User: The target is a BrnT family toxin from Jiella.

Target sequence: MTFDWDEGKRRWLIDDRKIDFEDMKALFDGRPRLSYSYPRDGEDRTVSLGEINGRLFAVVWMWRGTTLWMITARRAWKREERHYLDMVERH

Starting nanobody, numbered sequentially along the chain: EVQLVESGGGLVQPGGSLRLSCAASGRTSSIFSMGWFRQAPGQEREFVALIRWFGDFTDYSDSAKGRFTISRDNAKNTVYLQMNSLKPEDTGVYFCAAFAFGITPKEYWGQGTQVTVSS

Predicted complex (target, then binder):
Amino acid sequence: MTFDWDEGKRRWLIDDRKIDFEDMKALFDGRPRLSYSYPRDGEDRTVSLGEINGRLFAVVWMWRGTTLWMITARRAWKREERHYLDMVERH
Amino acid sequence: EVQLVESGGGLVQPGGSLRLSCAASGRTSSIFSMGWFRQAPGQEREFVALIRWFGDFTDYSDSAKGRFTISRDNAKNTVYLQMNSLKPEDTGVYFCAAFAFGITPKEYWGQGTQVTVSS
């Protein structure tokens, strides 16, 4: 799987949120992941929740050809974390 | 199951304003974002705006930026689209949608409300 992103956005996320897109690749390695998608300007945008190094993150991404293009990332909110644990632990 | 009901559409002159509402009912605790989409006759449905159920994230199409504002009222399970500076090209059926996290993503759609911008 090929990943890419805007390097300026990556730098901003590191500086402002202490999140590196490079670390977010792990969310797509087969670990448990919850998602929703919505259509936007010719390609679906997807928000995915998953655990990385003991912390839950949300990544917004889209397909660009065969490349998974990361748009932004953040720590999950408490409500999202609770929902993720309920869905993953129960099934 | 989530039901979505849109309201607030109508006929308006160019430059005018409308406020659309979308009330969600049913299993709304599973919804993590809601949005507005529109479709003109003979065209594909296109994205207008999205708001996250919690937090301060919003997203807009290029055509909506600066003219439309999406907002929500948690107590009423309702999202709004304030449309200002309307143009004839904004004419179409506006659909509300709600999106839920899942291993298989779930989406819910309303029946739509007509917006016509015409002299």
């Amino acid at each position: 799987m090929t990943f890419d992103w805007d390097e300026g956005k990556r730098r901003w996320l590191i500086d402002d949120r202490k999140i590196d897109f490079e670390d977010m690749k792990a969310l797509f390695d087969g670990r448990p992941r919850l998602s929703y998608s919505y259509p936007r300007d010719g390609e679906d945008r997807t928000v995915s929740l998953g655990e990385i190094n003991g912390r839950l993150f949300a990544v917004v991404w889209m397909w660009r050809g065969t490349t998974l293009w990361m748009i932004t990332a953040r720590r999950a909110w408490k409500r999202e974390e609770r929902h993720y644990l309920d869905m993953v632990e129960r099934h | 199951e989530v039901q979505l009901v849109e309201s607030g559409g109508g006929l308006v002159q160019p430059g005018g304003s409308l406020r659309l509402s979308c009330a969600a009912s049913g299993r709304t605790s599973s919804i993590f974002s809601m949005g507005w989409f529109r479709q003109a006759p003979g065209q594909e449905r296109e994205f207008v705006a999205l708001i996250r159920w919690f937090g301060d994230f919003t997203d807009y199409s290029d055509s909506a930026k600066g003219r439309f504002t999406i907002s929500r009222d948690n107590a009423k399970n309702t999202v709004y689209l304030q449309m200002n500076s309307l143009k004839p090209e904004d004419t179409g059926v506006y659909f509300c949608a709600a999106f839920a996290f899942g291993i298989t993503p779930k989406e819910y759609w309303g029946q739509g409300t007509q917006v016509t911008v015409s002299s």

All structures and binding effects here come from scoring computer-built interfaces, so they are predictions rather than measurements.

What does F101→L in the binder's CDR3 do?

Advisor: It scores about the same as the starting design, so F101 stays. The phenylalanine lies against the target's strand residues L34, S35, Y36, V47 and L49, and helix residue E80. Leucine keeps L34, S35 and L49 and reaches H83 in place of the others, suggesting that this largely nonpolar site does not require a ring.

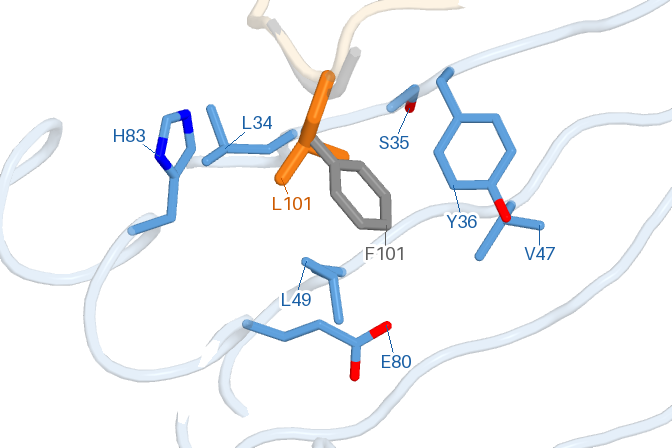
F101→L near target L34, Y36, L49 and H83, with the old side chain gray, the new one orange and target residues blue. Each close-up shows one of several predicted models, with close polar atoms joined by dashes; some don't hold up in repeat predictions, and the text doesn't count them.

User: And F101→M?

Advisor: This is expected to enhance affinity and becomes the best design so far. Methionine gives up the target's V47 and E80 but keeps L34, S35, Y36 and L49, and adds packing and a backbone hydrogen bond with H83. Its long, flexible side chain may bridge strand and helix better than phenylalanine or leucine.

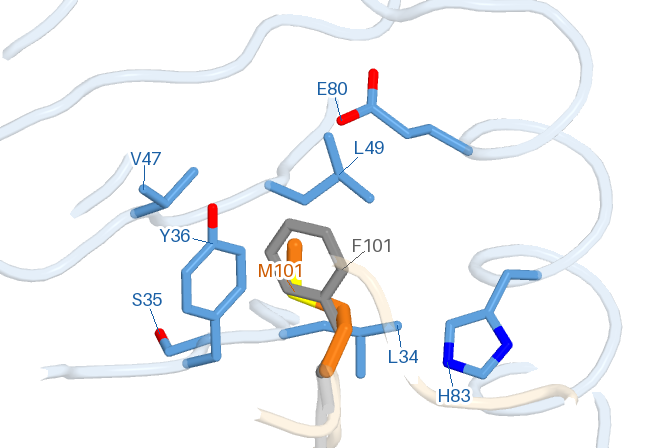
F101→M among target L34, S35, Y36, L49 and H83.

User: What about S33→T in CDR1 with F54→I in CDR2?

Advisor: The pair scores far below the best design so far and is dropped. The binder's S33 rests on target Y36, while F54 covers W77, R79 and E80. Both replacements branch close to the backbone, and isoleucine lacks a flat ring. However, the variant has no reliable modelled pose, and neither mutation can be singled out.

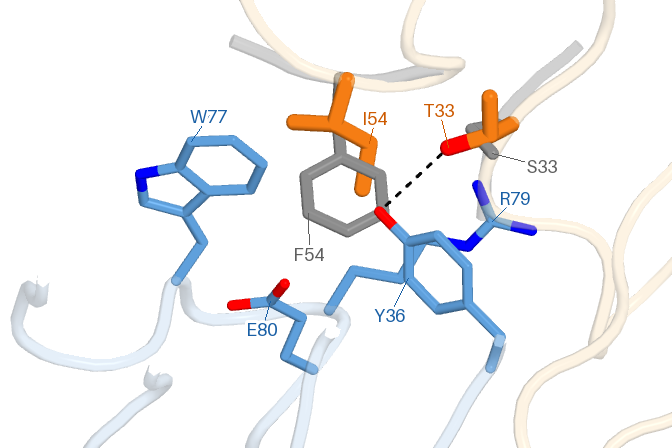
S33→T and F54→I with target Y36, W77, R79 and E80.

User: How does K106→T in CDR3 fare?

Advisor: It scores above the best design so far and is carried forward. Neither lysine nor threonine makes a lasting contact with the target. The mutation removes a positive charge, but the contacts do not explain the gain.

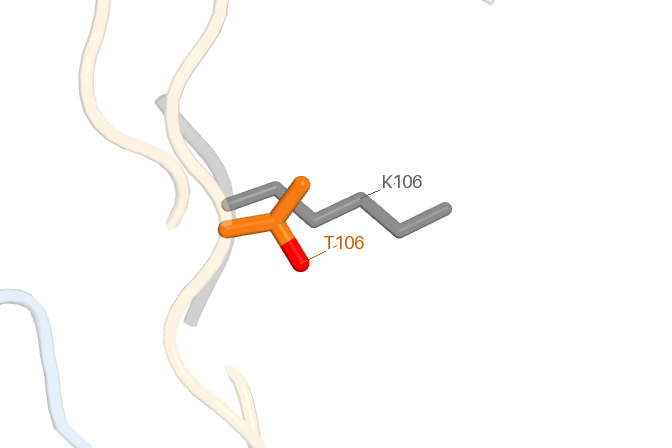
K106→T, with no target residue near enough to draw.

User: What happens with I103→Y, also in CDR3?

Advisor: Affinity is expected to rise, and the tyrosine is kept. Isoleucine touches only the target's L34, whereas tyrosine also reaches M87 on the helix. The longer ring probably helps by covering both nonpolar side chains.

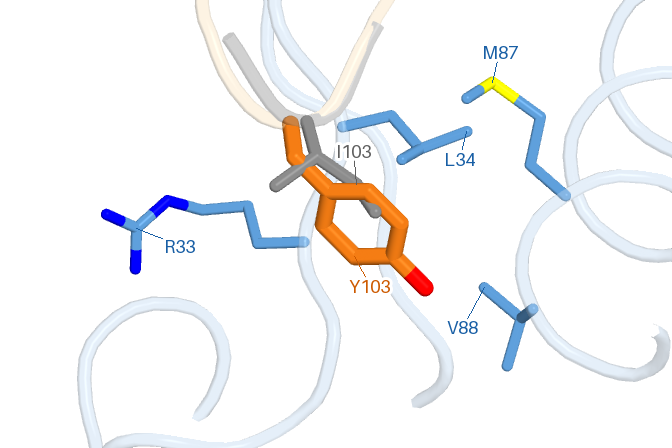
I103→Y beside target R33, L34, M87 and V88.

User: And L50→V with D59→Y in CDR2?

Advisor: Together they are expected to reduce affinity sharply, so neither is adopted. The binder's L50 leans on target Y38, and D59 forms salt bridges with R40 and R45. Valine is shorter, and tyrosine has no negative charge to pair with arginine. No dependable pose emerges, and this step alone cannot divide the blame.

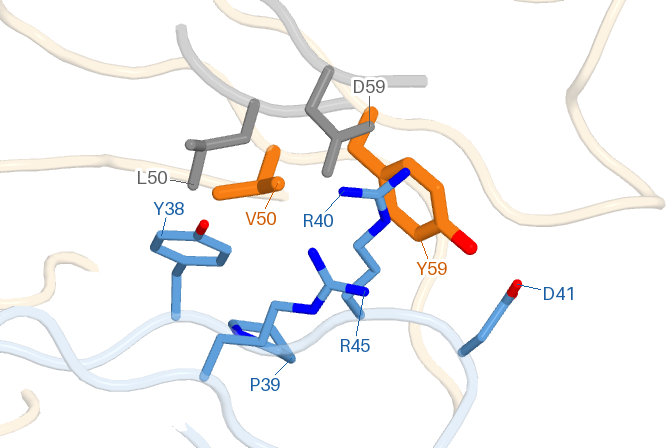
L50→V and D59→Y near target Y38, R40 and R45.

User: What about S33→R with F99→D in CDR3?

Advisor: This variant scores far below the best design so far and is set aside. The binder's S33 touches target Y36, and F99 lies against Y36, Y38 and P39. Two charges beside this aromatic surface could be costly to bury, but without a trustworthy pose, the new contacts and each mutation's share are unknown.

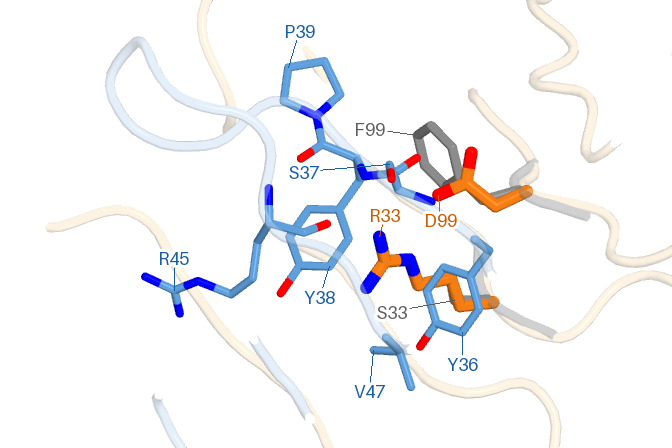
S33→R and F99→D, laid onto the earlier design's pose, near target Y36, Y38 and P39.

User: What does S33→N do by itself?

Advisor: A large reduction in affinity is expected, so serine stays. Asparagine still touches the target's Y36 and even hydrogen-bonds to it. Elsewhere, binder R52 gains contact with W77, but F47 loses Y38 and F54 loses E80. A larger residue here may push the interface out of place, which would also fit the threonine and arginine variants.

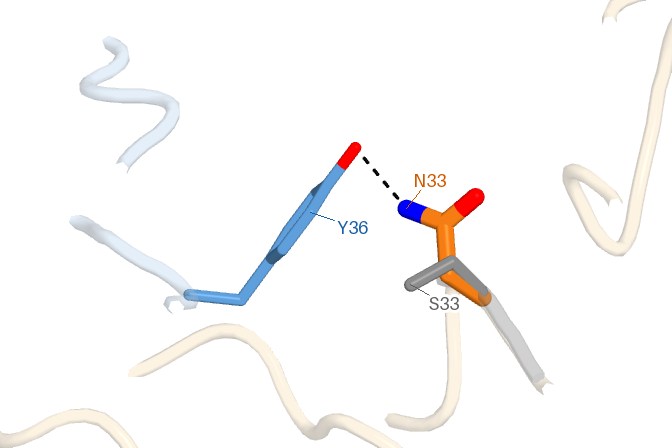
S33→N beside target Y36.

User: How about L50→F?

Advisor: It scores below the best design so far, and leucine remains. Phenylalanine keeps the contact with target Y38 and adds Y36, while binder R52 picks up W77. The added contacts do not account for the loss, though the ring may crowd a space beside the two tyrosines.

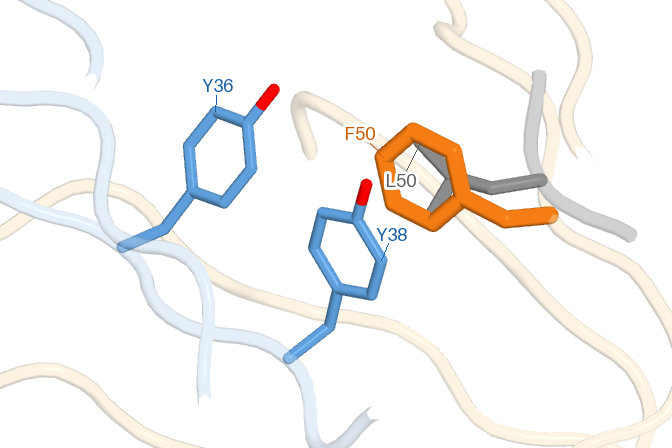
L50→F against target Y36 and Y38.

User: And W53→L in CDR2 with P105→S in CDR3?

Advisor: The pair is expected to enhance affinity, and both are carried forward. The binder's W53 only grazes target R79, and leucine makes no consistent contact. Proline at 105 rests on the target's S35 and Y36; serine keeps Y36 and hydrogen-bonds to the backbone of S37. Binder S33 also gains a hydrogen bond to Y36. Serine can donate a hydrogen bond where proline cannot, a plausible benefit beside a strand, but neither mutation is tested alone.

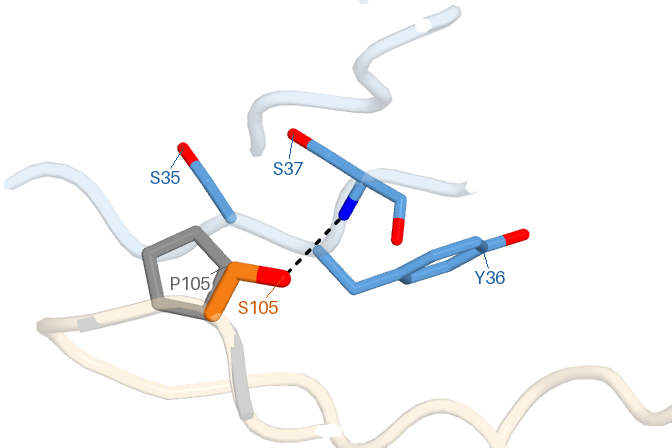
P105→S beside target S35, Y36 and S37.

User: What does F99→Q do?

Advisor: It scores far below the best design so far and is discarded. Glutamine still touches the target's Y36 and Y38 but loses P39. Binder S33 also loses its hold on Y36, and I31 its backbone hydrogen bond to R79. As the aspartate variant also suggests, a polar side chain seems a poor substitute for a ring among these tyrosines and the proline.

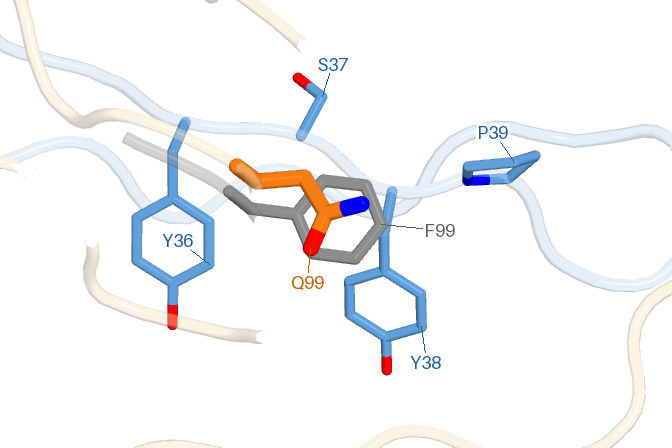
F99→Q near target Y36, S37, Y38 and P39.

User: What about F32→N in CDR1 with T104→D in CDR3?

Advisor: These are expected to reduce affinity and are not kept. The binder's F32 spans target Y36, R79, E80 and H83. Asparagine hydrogen-bonds to Y36 and E80 but packs only against Y36. Position 104 just brushes target S35 either way. Binder M101 trades packing on H83 for V47, and Y103 loses a hydrogen bond to the M87 backbone. Thinner coverage of the helix may be the cause, although the aspartate could contribute.

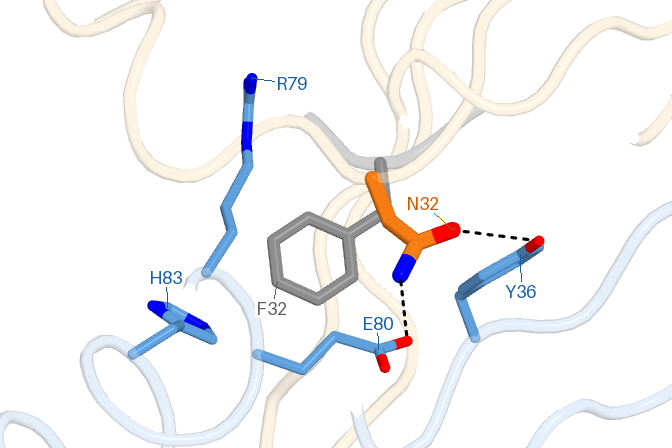
F32→N with target Y36, R79, E80 and H83.

User: And G55→S in CDR2?

Advisor: Serine scores far below glycine, which stays. It turns a glancing touch on target W77 into real packing, but the binder loses the hydrogen bonds from I31 to R79 and from S33 to Y36, along with F54's contact with E80. The loop may need glycine's flexibility or small size to seat the surrounding residues.

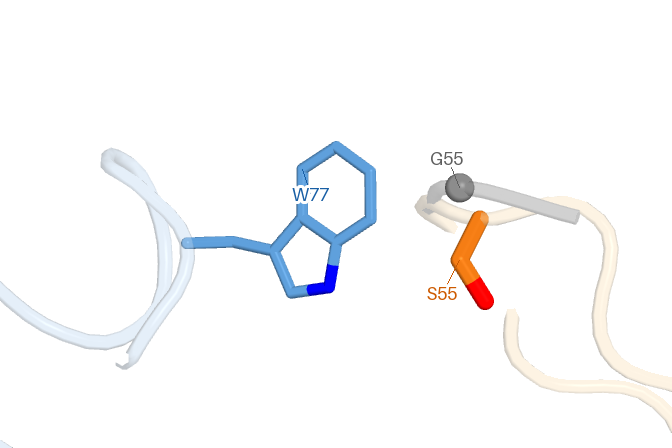
G55→S next to target W77.

User: What does L50→V do alone?

Advisor: Expected affinity is essentially unchanged, so the best design so far keeps leucine. Valine still meets the target's Y38, though binder D59 loses its hydrogen bond to that residue. Position 50 seems to tolerate shrinking better than growing. This points to D59→Y, or the combination, as the problem in the earlier pair, although the background has since changed.

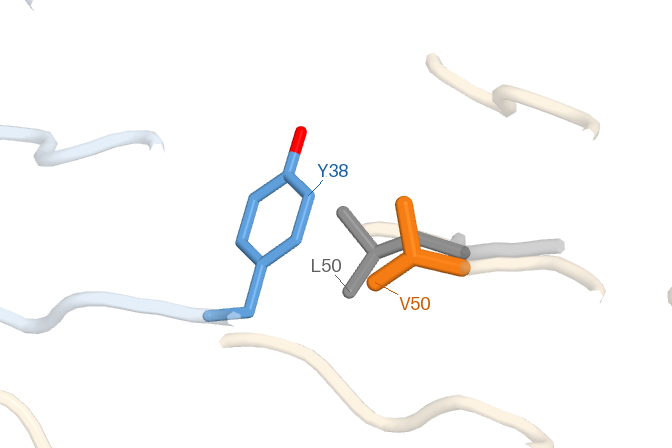
L50→V beside target Y38.

User: How does F32→W fare?

Advisor: It scores below the best design so far and is left out. Tryptophan retains the target's Y36, R79, E80 and H83 and adds a hydrogen bond to E80, so the contacts give no clear reason. Taken with the asparagine variant, this suggests that phenylalanine's size and shape matter more than a bond to E80.

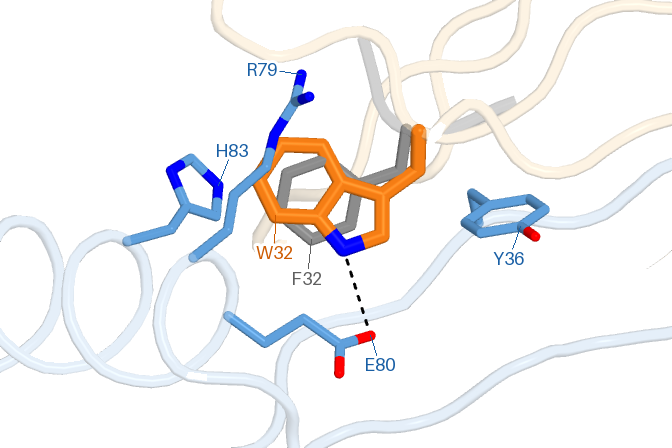
F32→W among target Y36, R79, E80 and H83.

User: And R52→F in CDR2 with Y103→V?

Advisor: Affinity is expected to fall steeply, so both are rejected. The binder's R52 sits near the like-charged target R74; phenylalanine removes that pairing and packs against the target's V47, V60 and R74. Meanwhile, valine hardly reaches L34 and M87 and lacks tyrosine's hydrogen bond to the M87 backbone, and binder I31 loses its bond to R79. Shortening position 103 is a plausible cause, given tyrosine's earlier gain, but R52→F is not tested separately.

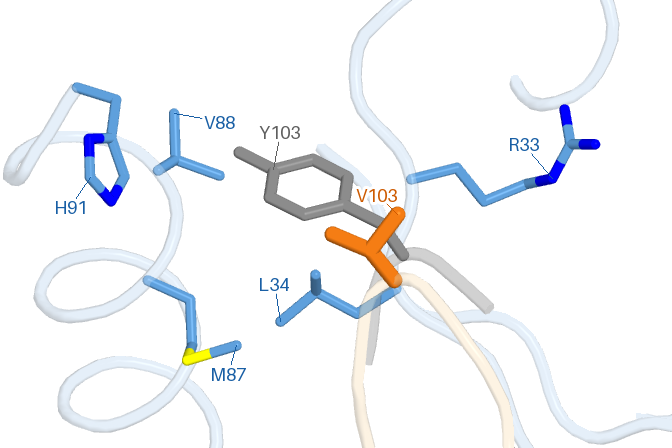
Y103→V near target L34, M87, V88 and H91.

User: Which design is best overall, and what does this target want?

Advisor: The best carries W53→L, F101→M, I103→Y, P105→S and K106→T. It scores far above the start, with a confidently predicted interface.

Final sequence: EVQLVESGGGLVQPGGSLRLSCAASGRTSSIFSMGWFRQAPGQEREFVALIRLFGDFTDYSDSAKGRFTISRDNAKNTVYLQMNSLKPEDTGVYFCAAFAMGYTSTEYWGQGTQVTVSS

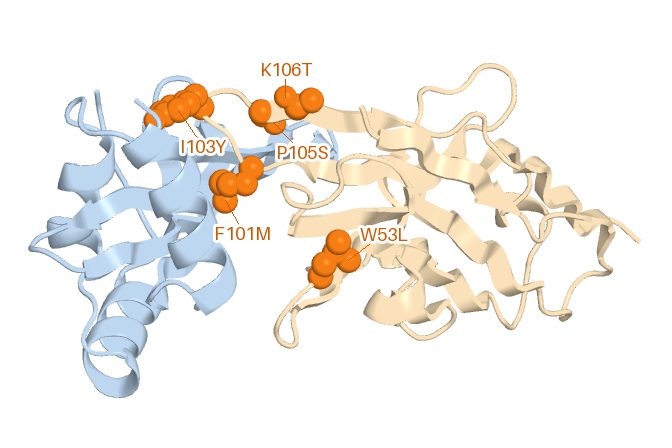
The final complex, with the target pale blue, the binder pale orange and the mutated side chains as orange spheres.

The predictions favor a binder that covers both the target's strand from L34 to R40 and the helix face of R79, E80, H83 and M87. Around target Y36, Y38 and P39, they favor phenylalanine at binder position 99, a small serine at 33 and leucine or valine at 50. Between strand and helix, they favor phenylalanine at 32, flexible methionine at 101 and tyrosine at 103.

Polar contacts complete the modelled interface: binder G102 and S105 hydrogen-bond to the backbone of the strand, and acidic D59 pairs with target R40. Near target W77, glycine is favored at 55, next to the ring of F54, whose own importance is not isolated.

The predictions argue against enlarging 33 or 55, placing a ring at 50, making 99 polar or resizing 32. With less certainty, they also argue against removing the charge at 59 or shortening 103. An extra contact or hydrogen bond does not by itself raise predicted affinity, especially when neighboring contacts are lost.